Tuning a minibinder against QueE

The target is 7-carboxy-7-deazaguanine synthase (QueE) from Hyperthermus butylicus.

Target sequence: MSRSARRKTSALNTVLRVVEVFASIQGEGPFTGTYSVFVRLAGCNLRCPFCDTRYAWSLEAGKPLGVEELVEEIARYEPSLVVITGGEPLLQRHPLNSLVEGLESLGLRVQLETNGILPAPARDEQLWRVYHVVSPKDVPVRVPGAKLHPSWVDYARATGRAWFKFLVANEQHVREVAEYVAKLGIPRSRVYIMPLTPEKLDMKELLELHSRIASLAVKWRLNFSPRLHLLVQLP

Starting minibinder sequence: SEFLRLAKIYQRAAERALRKGDYEKAVYYLYLVAELALEKGDLELAIEYLEKAAEIAQRANLRELEARVYDLLARVYEALGDKEKAEEYRRKAEEIREG

The two are predicted to dock like this:
């Protein structure tokens, strides 16, 4: 096997399929309010009925971009946070690790959004060092095939760099989340509940839904995640 | 009331989804309306929305959502004290998942 063939295999891990890159505010989870650049990767291993980014489900929806080119594009925005999202970004794990390396070499802070089906980062991955917001889809919303990989709980405990965010629509959902995280040993300080928000709500409807779920967060002593970008009409 | 306002949010979302032919979203949002009704103790309203959701799911061949609607129907009939209907819907859900 030639040295050239092994280099070609390594070089193929430097291309990502990217749906969009844009600047906005992180509207959800522990970094809510942060000036961010979003990198939406193509491909998803779920087909959630409530998904509002269905245009990212297919890998073919993504444009191939070299990692170095992407790092330069992101850097021009001067972000306080780089949010890698999708689809499911871990479907492109190898070139994603290359992207993280490039961003960290520039001192940029990175947060990954994942549904947690694929395993948490290993210690020798660049992804080990970034922040993760894990959004399980097995409880309470019960998307088929959405089982959270148990390594995410171990990763969170070992690193302190993962949080768990759950879509909820009512108090029974919140009860199920509380039971689920207790069973897994996830402390409440790492748990966010977020309103399951249909498309095209007016401001009154958005506020009513936020108010209800925030009240439940207080009642159940869980953190509340808004959809702040919707409230302030940003992408 | 607060529950009525929240139920209307998901009901309108289901209607928008139906107009767009997005039957998965429509069924899922009708299911959420029924969950809110059950939480409030309005069992008749829960059944009404679940029967509508089941009809749409069946016609659109949404097997997993149909089974999930039957799971909730079983819970609603259990709350009504109708154990025979509750068991019937549990069996319907199981049959879908086995096939």
């Amino acid at each position: 096997m030639s040295r050239s063939a092994r280099r070609k295999t390594s070089a193929l891990n430097t291309v990502l399929r990217v749906v969009e890159v844009f600047a906005s505010i992180q509207g959800e989870g522990p970094f809510t309010g942060t000036y961010s650049v979003f990198v939406r990767l193509a491909g998803c291993n779920l087909r959630c009925p409530f998904c509002d980014t269905r245009y990212a489900w297919s890998l073919e929806a993504g444009k191939p971009l070299g990692v170095e080119e992407l790092v330069e594009e992101i850097a021009r925005y001067e972000p306080s946070l780089v949010v890698i999202t999708g689809g499911e970004p871990l479907l492109q794990r190898h070139p994603l690790n290359s992207l993280v390396e490039g961003l960290e070499s520039l001192g940029l802070r990175v947060q990954l959004e994942t549904n947690g089906i694929l395993p948490a980062p290993a210690r020798d991955e660049q992804l080990w060092r970034v922040y993760h917001v894990v959004s399980p889809k097995d409880v309470p919303v019960r998307v088929p095939g959405a089982k959270l990989h148990p390594s995410w709980v171990d990763y969170a405990r070992a690193t302190g760099r993962a949080w768990f965010k759950f879509l909820v629509a009512n108090e029974q959902h919140v009860r199920e989340v509380a039971e689920y995280v207790a069973k897994l040993g996830i402390p409440r300080s790492r748990v966010y509940i977020m309103p399951l928000t249909p498309e095209k709500l007016d401001m009154k409807e958005l506020l009513e839904l936020h108010s209800r779920i925030a009240s439940l967060a207080v009642k159940w002593r869980l953190n509340f995640s808004p959809r702040l970008h919707l409230l302030v009409q940003l992408p | 009331s607060e529950f009525l306002r929240l139920a209307k949010i998901y009901q309108r979302a289901a209607e928008r989804a139906l107009r767009k032919g997005d039957y998965e979203k429509a069924v899922y949002y009708l299911y959420l309306v029924a969950e809110l009704a059950l939480e409030k103790g309005d069992l008749e309203l829960a059944i009404e929305y679940l029967e509508k959701a089941a009809e749409i799911a069946q016609r659109a061949n949404l097997r997993e959502l149909e089974a999930r609607v039957y799971d909730l129907l079983a819970r609603v009939y259990e709350a009504l004290g109708d154990k025979e209907k509750a068991e019937e819907y549990r069996r319907k859900a199981e049959e879908i998942r086995e096939g």

All structures and binding effects described here are computed predictions, untested by experiment.

What happens when the first trial makes the mutation E35L in the binder's second helix? Predicted affinity is far lower. Glu35 hydrogen-bonds to the target's Asn170 and His173 and rests against the histidine, whereas leucine only grazes them. Its hydrocarbon side chain cannot form those bonds, which probably explains the loss, although contacts along the binder's first helix also shift. The starting design remains the current lead.

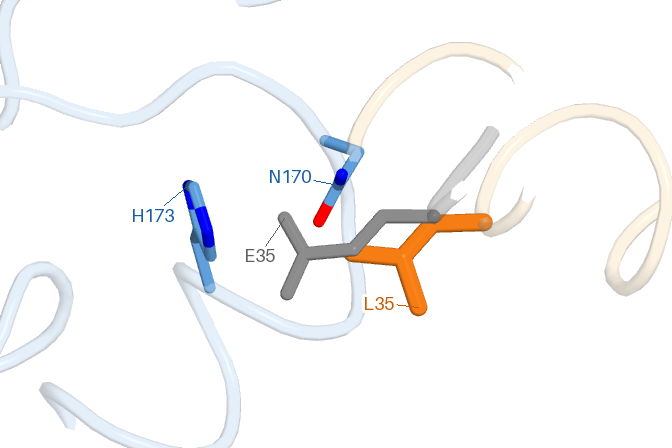
E35L beside the target's Asn170 and His173, with the old side chain in gray, the new one in orange and target residues in blue. These views use one predicted model apiece and draw its polar contacts as dashes; the text counts only contacts that most of the models share.

How does the binder fare with D71E and R75E in its fourth helix? The pair is predicted to strengthen binding slightly. Neither position has a lasting contact with the target before or after, so contacts do not explain the gain. A more negative helix surface may help at a distance, but neither mutation can be credited alone. Both enter the current lead.

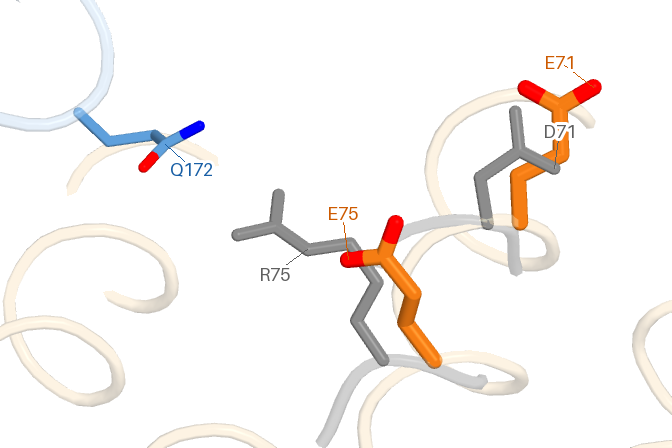
D71E and R75E, shown with the target's Gln172.

What if R68E is combined with E75R, moving a negative charge along that helix? This is predicted to destabilize the complex slightly. The binder's Arg68 hydrogen-bonds to the backbone of target Val141 and Arg142, while Glu68 simply lies against Arg142. The restored Arg75 finds no steady partner. Either mutation could carry the small cost, and neither is kept.

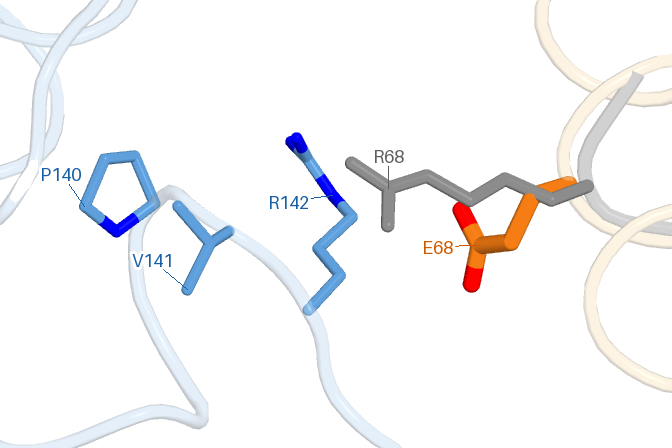
R68E with the target's Pro140, Val141 and Arg142.

Does E75R behave differently alongside A67E, also in the fourth helix? Predicted affinity is again slightly lower. Binder position 67 makes no sustained contact as alanine or glutamate, but Arg75 now sits near the target's Arg142. Repulsion between these positive charges is a plausible cause, and the current lead stands.

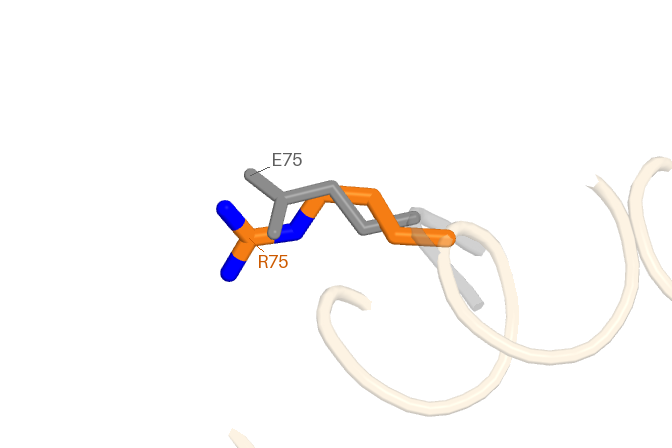
E75R, with no target residue close enough to be drawn.

What comes of pairing K20R, in the first helix, with E75R? The combination is predicted to weaken binding. The binder's Lys20 lies near the similarly charged target Lys200, while Arg20 forms a salt bridge with target Glu199. That looks helpful, but binder Asp22 also comes close to Glu199, Arg75 approaches target Arg142, and binder Glu39 loses its salt bridge to target Arg212. These changes may outweigh the new attraction, and the pair is dropped.

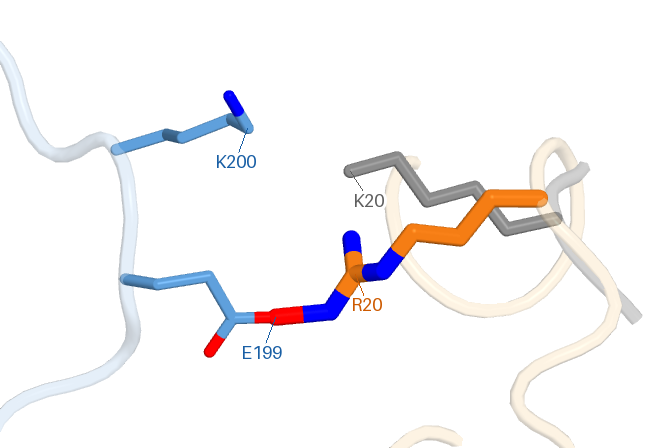
K20R with the target's Glu199 and Lys200.

How about a large aromatic side chain in the fourth helix, L72W, together with E75R? This trial is predicted to be damaging. Neither position engages the target in either form, but the binder's Arg68 loses its hydrogen bond to the backbone of target Val141. Tryptophan may disturb its neighbor one helical turn away, though its effect cannot be separated from that of Arg75. The current lead is unchanged.

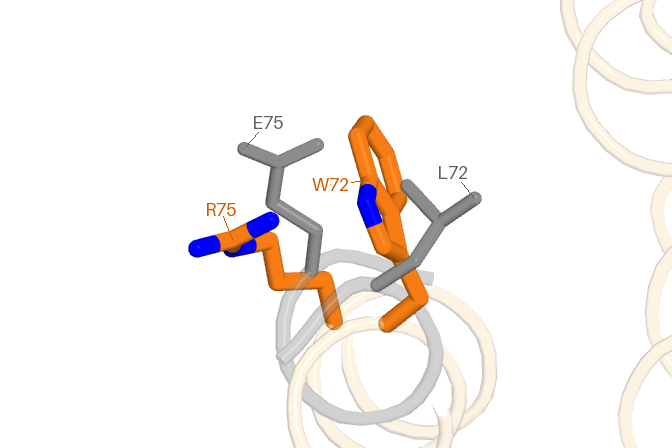
L72W and E75R, with no target residue near enough to be drawn.

And if the aromatic ring goes into the second helix, as L36F with E75R? Predicted affinity is lower. The binder's Leu36 only brushes target Ala169 and Asn170, while Phe36 presses against Asn170. Meanwhile, binder Glu39 loses its hydrogen bond to the backbone of target Glu171, and binder Glu2 no longer nestles against target Arg212. The added bulk may unsettle the surrounding fit, and neither mutation goes forward.

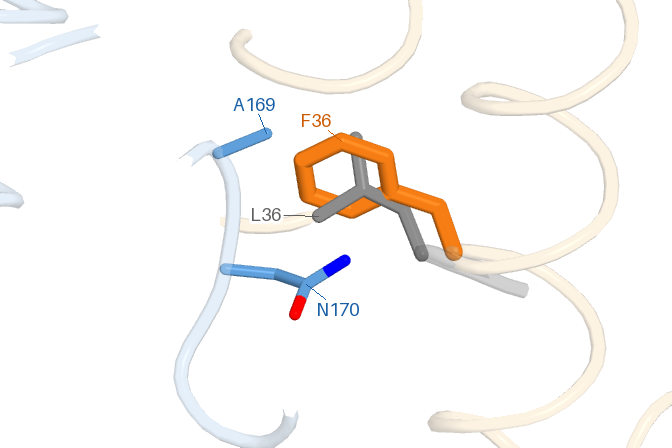
L36F with the target's Ala169 and Asn170.

What does shortening an acidic side chain in the second helix, E24D, do by itself? It is predicted to stabilize the complex. Like Glu24, Asp24 rests on the target's Pro49, but it adds a salt bridge to target Arg54, which gives up its pairing with binder Asp22. The shorter, less flexible side chain may hold its charge in a better place for that arginine. Asp24 joins Glu71 and Glu75 in the current lead.

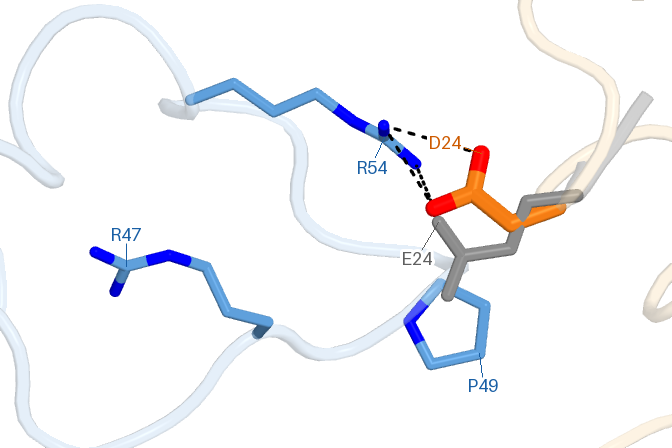
E24D with the target's Arg47, Pro49 and Arg54.

Does it matter if E71Q removes a charge from the fourth helix? The mutation is predicted to be tolerated, with affinity about the same. Neither side chain touches the target steadily. Elsewhere, binder Glu39 settles against target Glu171 and loses its salt bridge with Arg212. The charge at position 71 appears dispensable, but with no gain on offer, the current lead keeps Glu71.

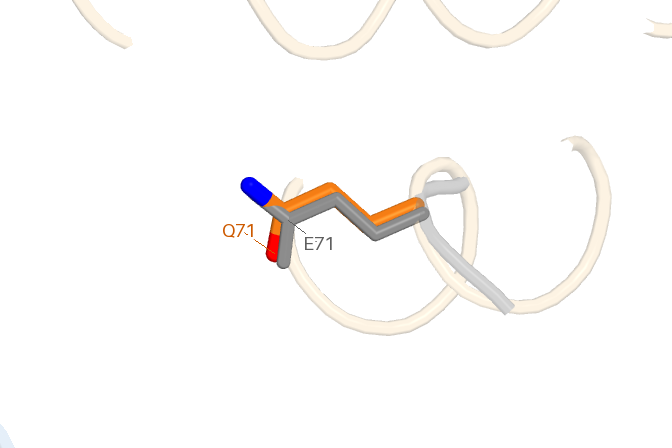
E71Q, with no target residue within drawing range.

What follows when D24E restores the longer acid and E75K puts lysine in the fourth helix? Together they are predicted to weaken binding. Binder Glu24 still touches target Pro49, but target Arg54 pairs with binder Asp22 instead, and binder Leu65 loses contact with Pro49. Lys75 has no steady partner. The result fits the earlier preference for aspartate, although lysine may contribute, and both mutations are set aside.

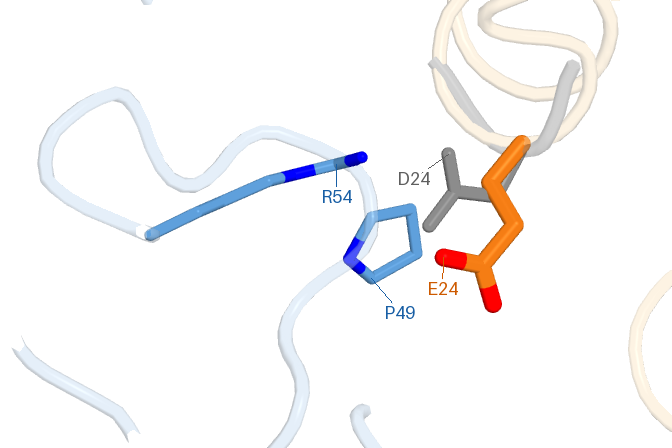
D24E with the target's Pro49 and Arg54.

How does shortening a first-helix acid, E2D, work out alongside D24E and E75R? Predicted affinity is lower than for the current lead, which stays in place. Binder Glu2 lies against target Arg212 and forms a salt bridge with it, whereas Asp2 scarcely reaches it. Arg75 makes no lasting contact. Here Glu24 keeps the salt bridge to target Arg54, sharing the arginine with binder Asp22. Lost reach at position 2 is a reasonable suspect, but the two reversions could also account for the result.

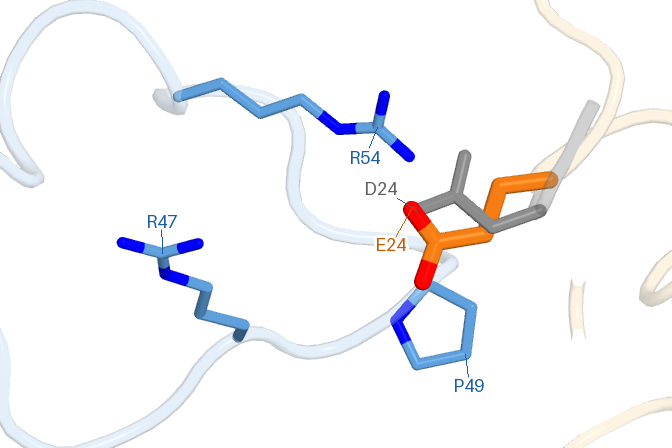
D24E beside the target's Arg47, Pro49 and Arg54.

What if the same two reversions, D24E and E75R, accompany R5K in the first helix? The set is predicted to destabilize the complex. Binder Arg5 forms a salt bridge with target Glu208, while Lys5 touches that residue without pairing with its charge. Glu24 again shares target Arg54 with Asp22, and Arg75 remains unengaged. Arginine's longer reach and broad charged tip may suit Glu208 better, though this trial does not isolate that effect. None of the three is retained.

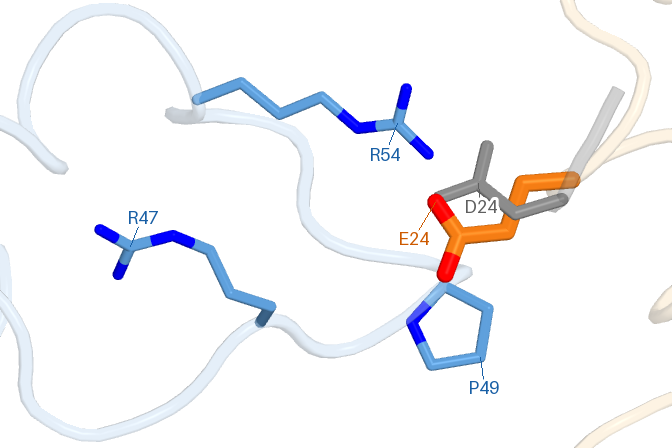
D24E, shown with Arg47, Pro49 and Arg54 of the target.

How does a flexible side chain in the second helix, L36M, fare with D24E and E75R? This combination is predicted to be damaging. Met36 makes fuller contact with target Asn170 than leucine does, but binder Glu35 loses its hydrogen bond to that residue, and binder Glu39 loses its salt bridge to target Arg212. Positions 24 and 75 behave as in the previous trial. As with phenylalanine, a longer side chain at 36 may disturb nearby polar contacts, though the reversions cloud the comparison. The current lead holds.

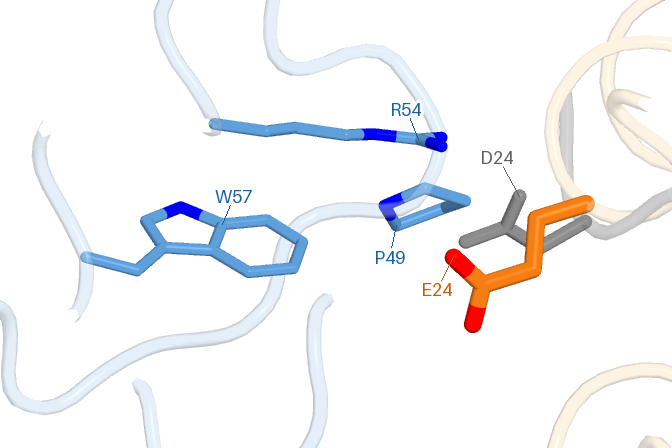
D24E with the target's Pro49, Arg54 and Trp57.

What is the effect of L6I and L18M in the first helix, made together with E64Q and R68L in the fourth? The set is predicted to be advantageous and is carried forward. Binder Ile6 keeps leucine's contacts with target Glu208 and Leu209 but leaves Arg212. Position 18 has no steady contact either way, and Gln64 rests on target Pro144 as glutamate does. Leu68 gives up arginine's hydrogen bonds to the backbone of target Val141 and Arg142, yet still lies against Arg142 without bringing a positive charge beside it.

Elsewhere, binder Tyr10 gains contact with target Leu209, binder Tyr28 hydrogen-bonds to the backbone of target Val141, and binder Leu36 settles against target Asn170. Reduced repulsion and a closer fit may both contribute, but no single mutation can take the credit.

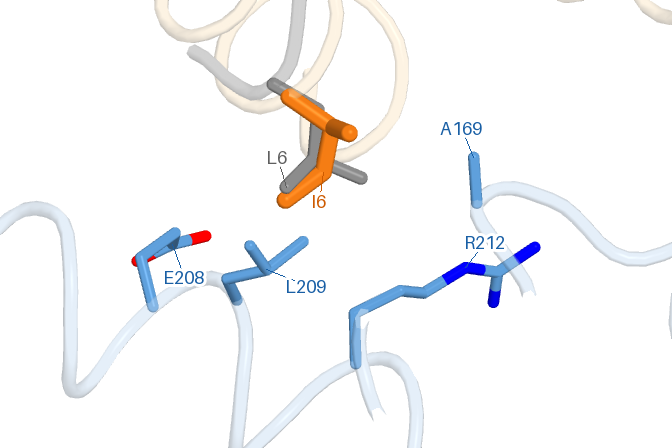
L6I with the target's Ala169, Glu208, Leu209 and Arg212.

This design is the best overall, with predicted affinity far higher than at the start and a confidently modeled interface. It carries L6I, L18M, E24D, E64Q, R68L, D71E and R75E.

Final sequence: SEFLRIAKIYQRAAERAMRKGDYDKAVYYLYLVAELALEKGDLELAIEYLEKAAEIAQRANLRQLEALVYELLAEVYEALGDKEKAEEYRRKAEEIREG

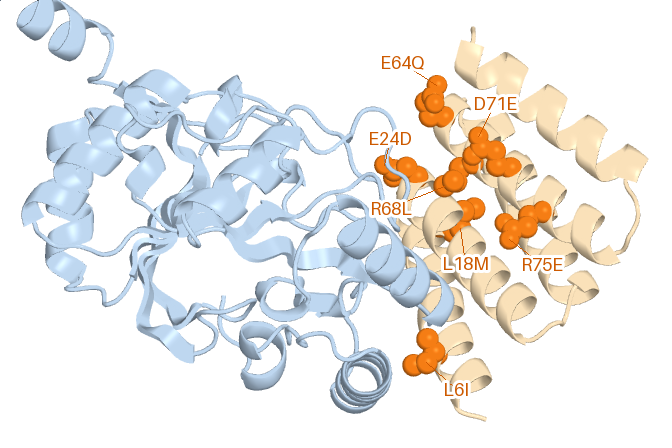
The whole final complex, with the target in pale blue, the binder in pale orange and side chains that differ from the start as orange spheres.

The predictions favor a binder whose first two helices combine nonpolar packing with well-placed polar groups. Binder Ile6, Ile9, Tyr10, Ala13, Tyr28, Tyr29 and Leu32 cover a target surface that includes Pro49, Phe50, Ala169, Leu196, Pro198, Leu201 and Leu209, although of these binder positions only 6 is varied. The clearest preferences, each from a single mutation, are for a hydrogen-bonding glutamate at 35, facing target Asn170 and His173, and a short aspartate at 24, facing target Arg54.

With less certainty, the models favor long charged side chains that complete salt bridges: binder Glu2 and Glu39 to target Arg212, and binder Arg5 to target Glu208. The unvaried binder Arg12 and Lys25 likewise pair with target Glu205 and Glu199. On the fourth helix, the best design has leucine at 68 beside target Arg142 and an acid at 75. The predictions argue most strongly against leucine at 35. From combined mutations only, they also discourage shorter side chains at 2 and 5, larger ones at 36 and 72, and a positive charge at 75.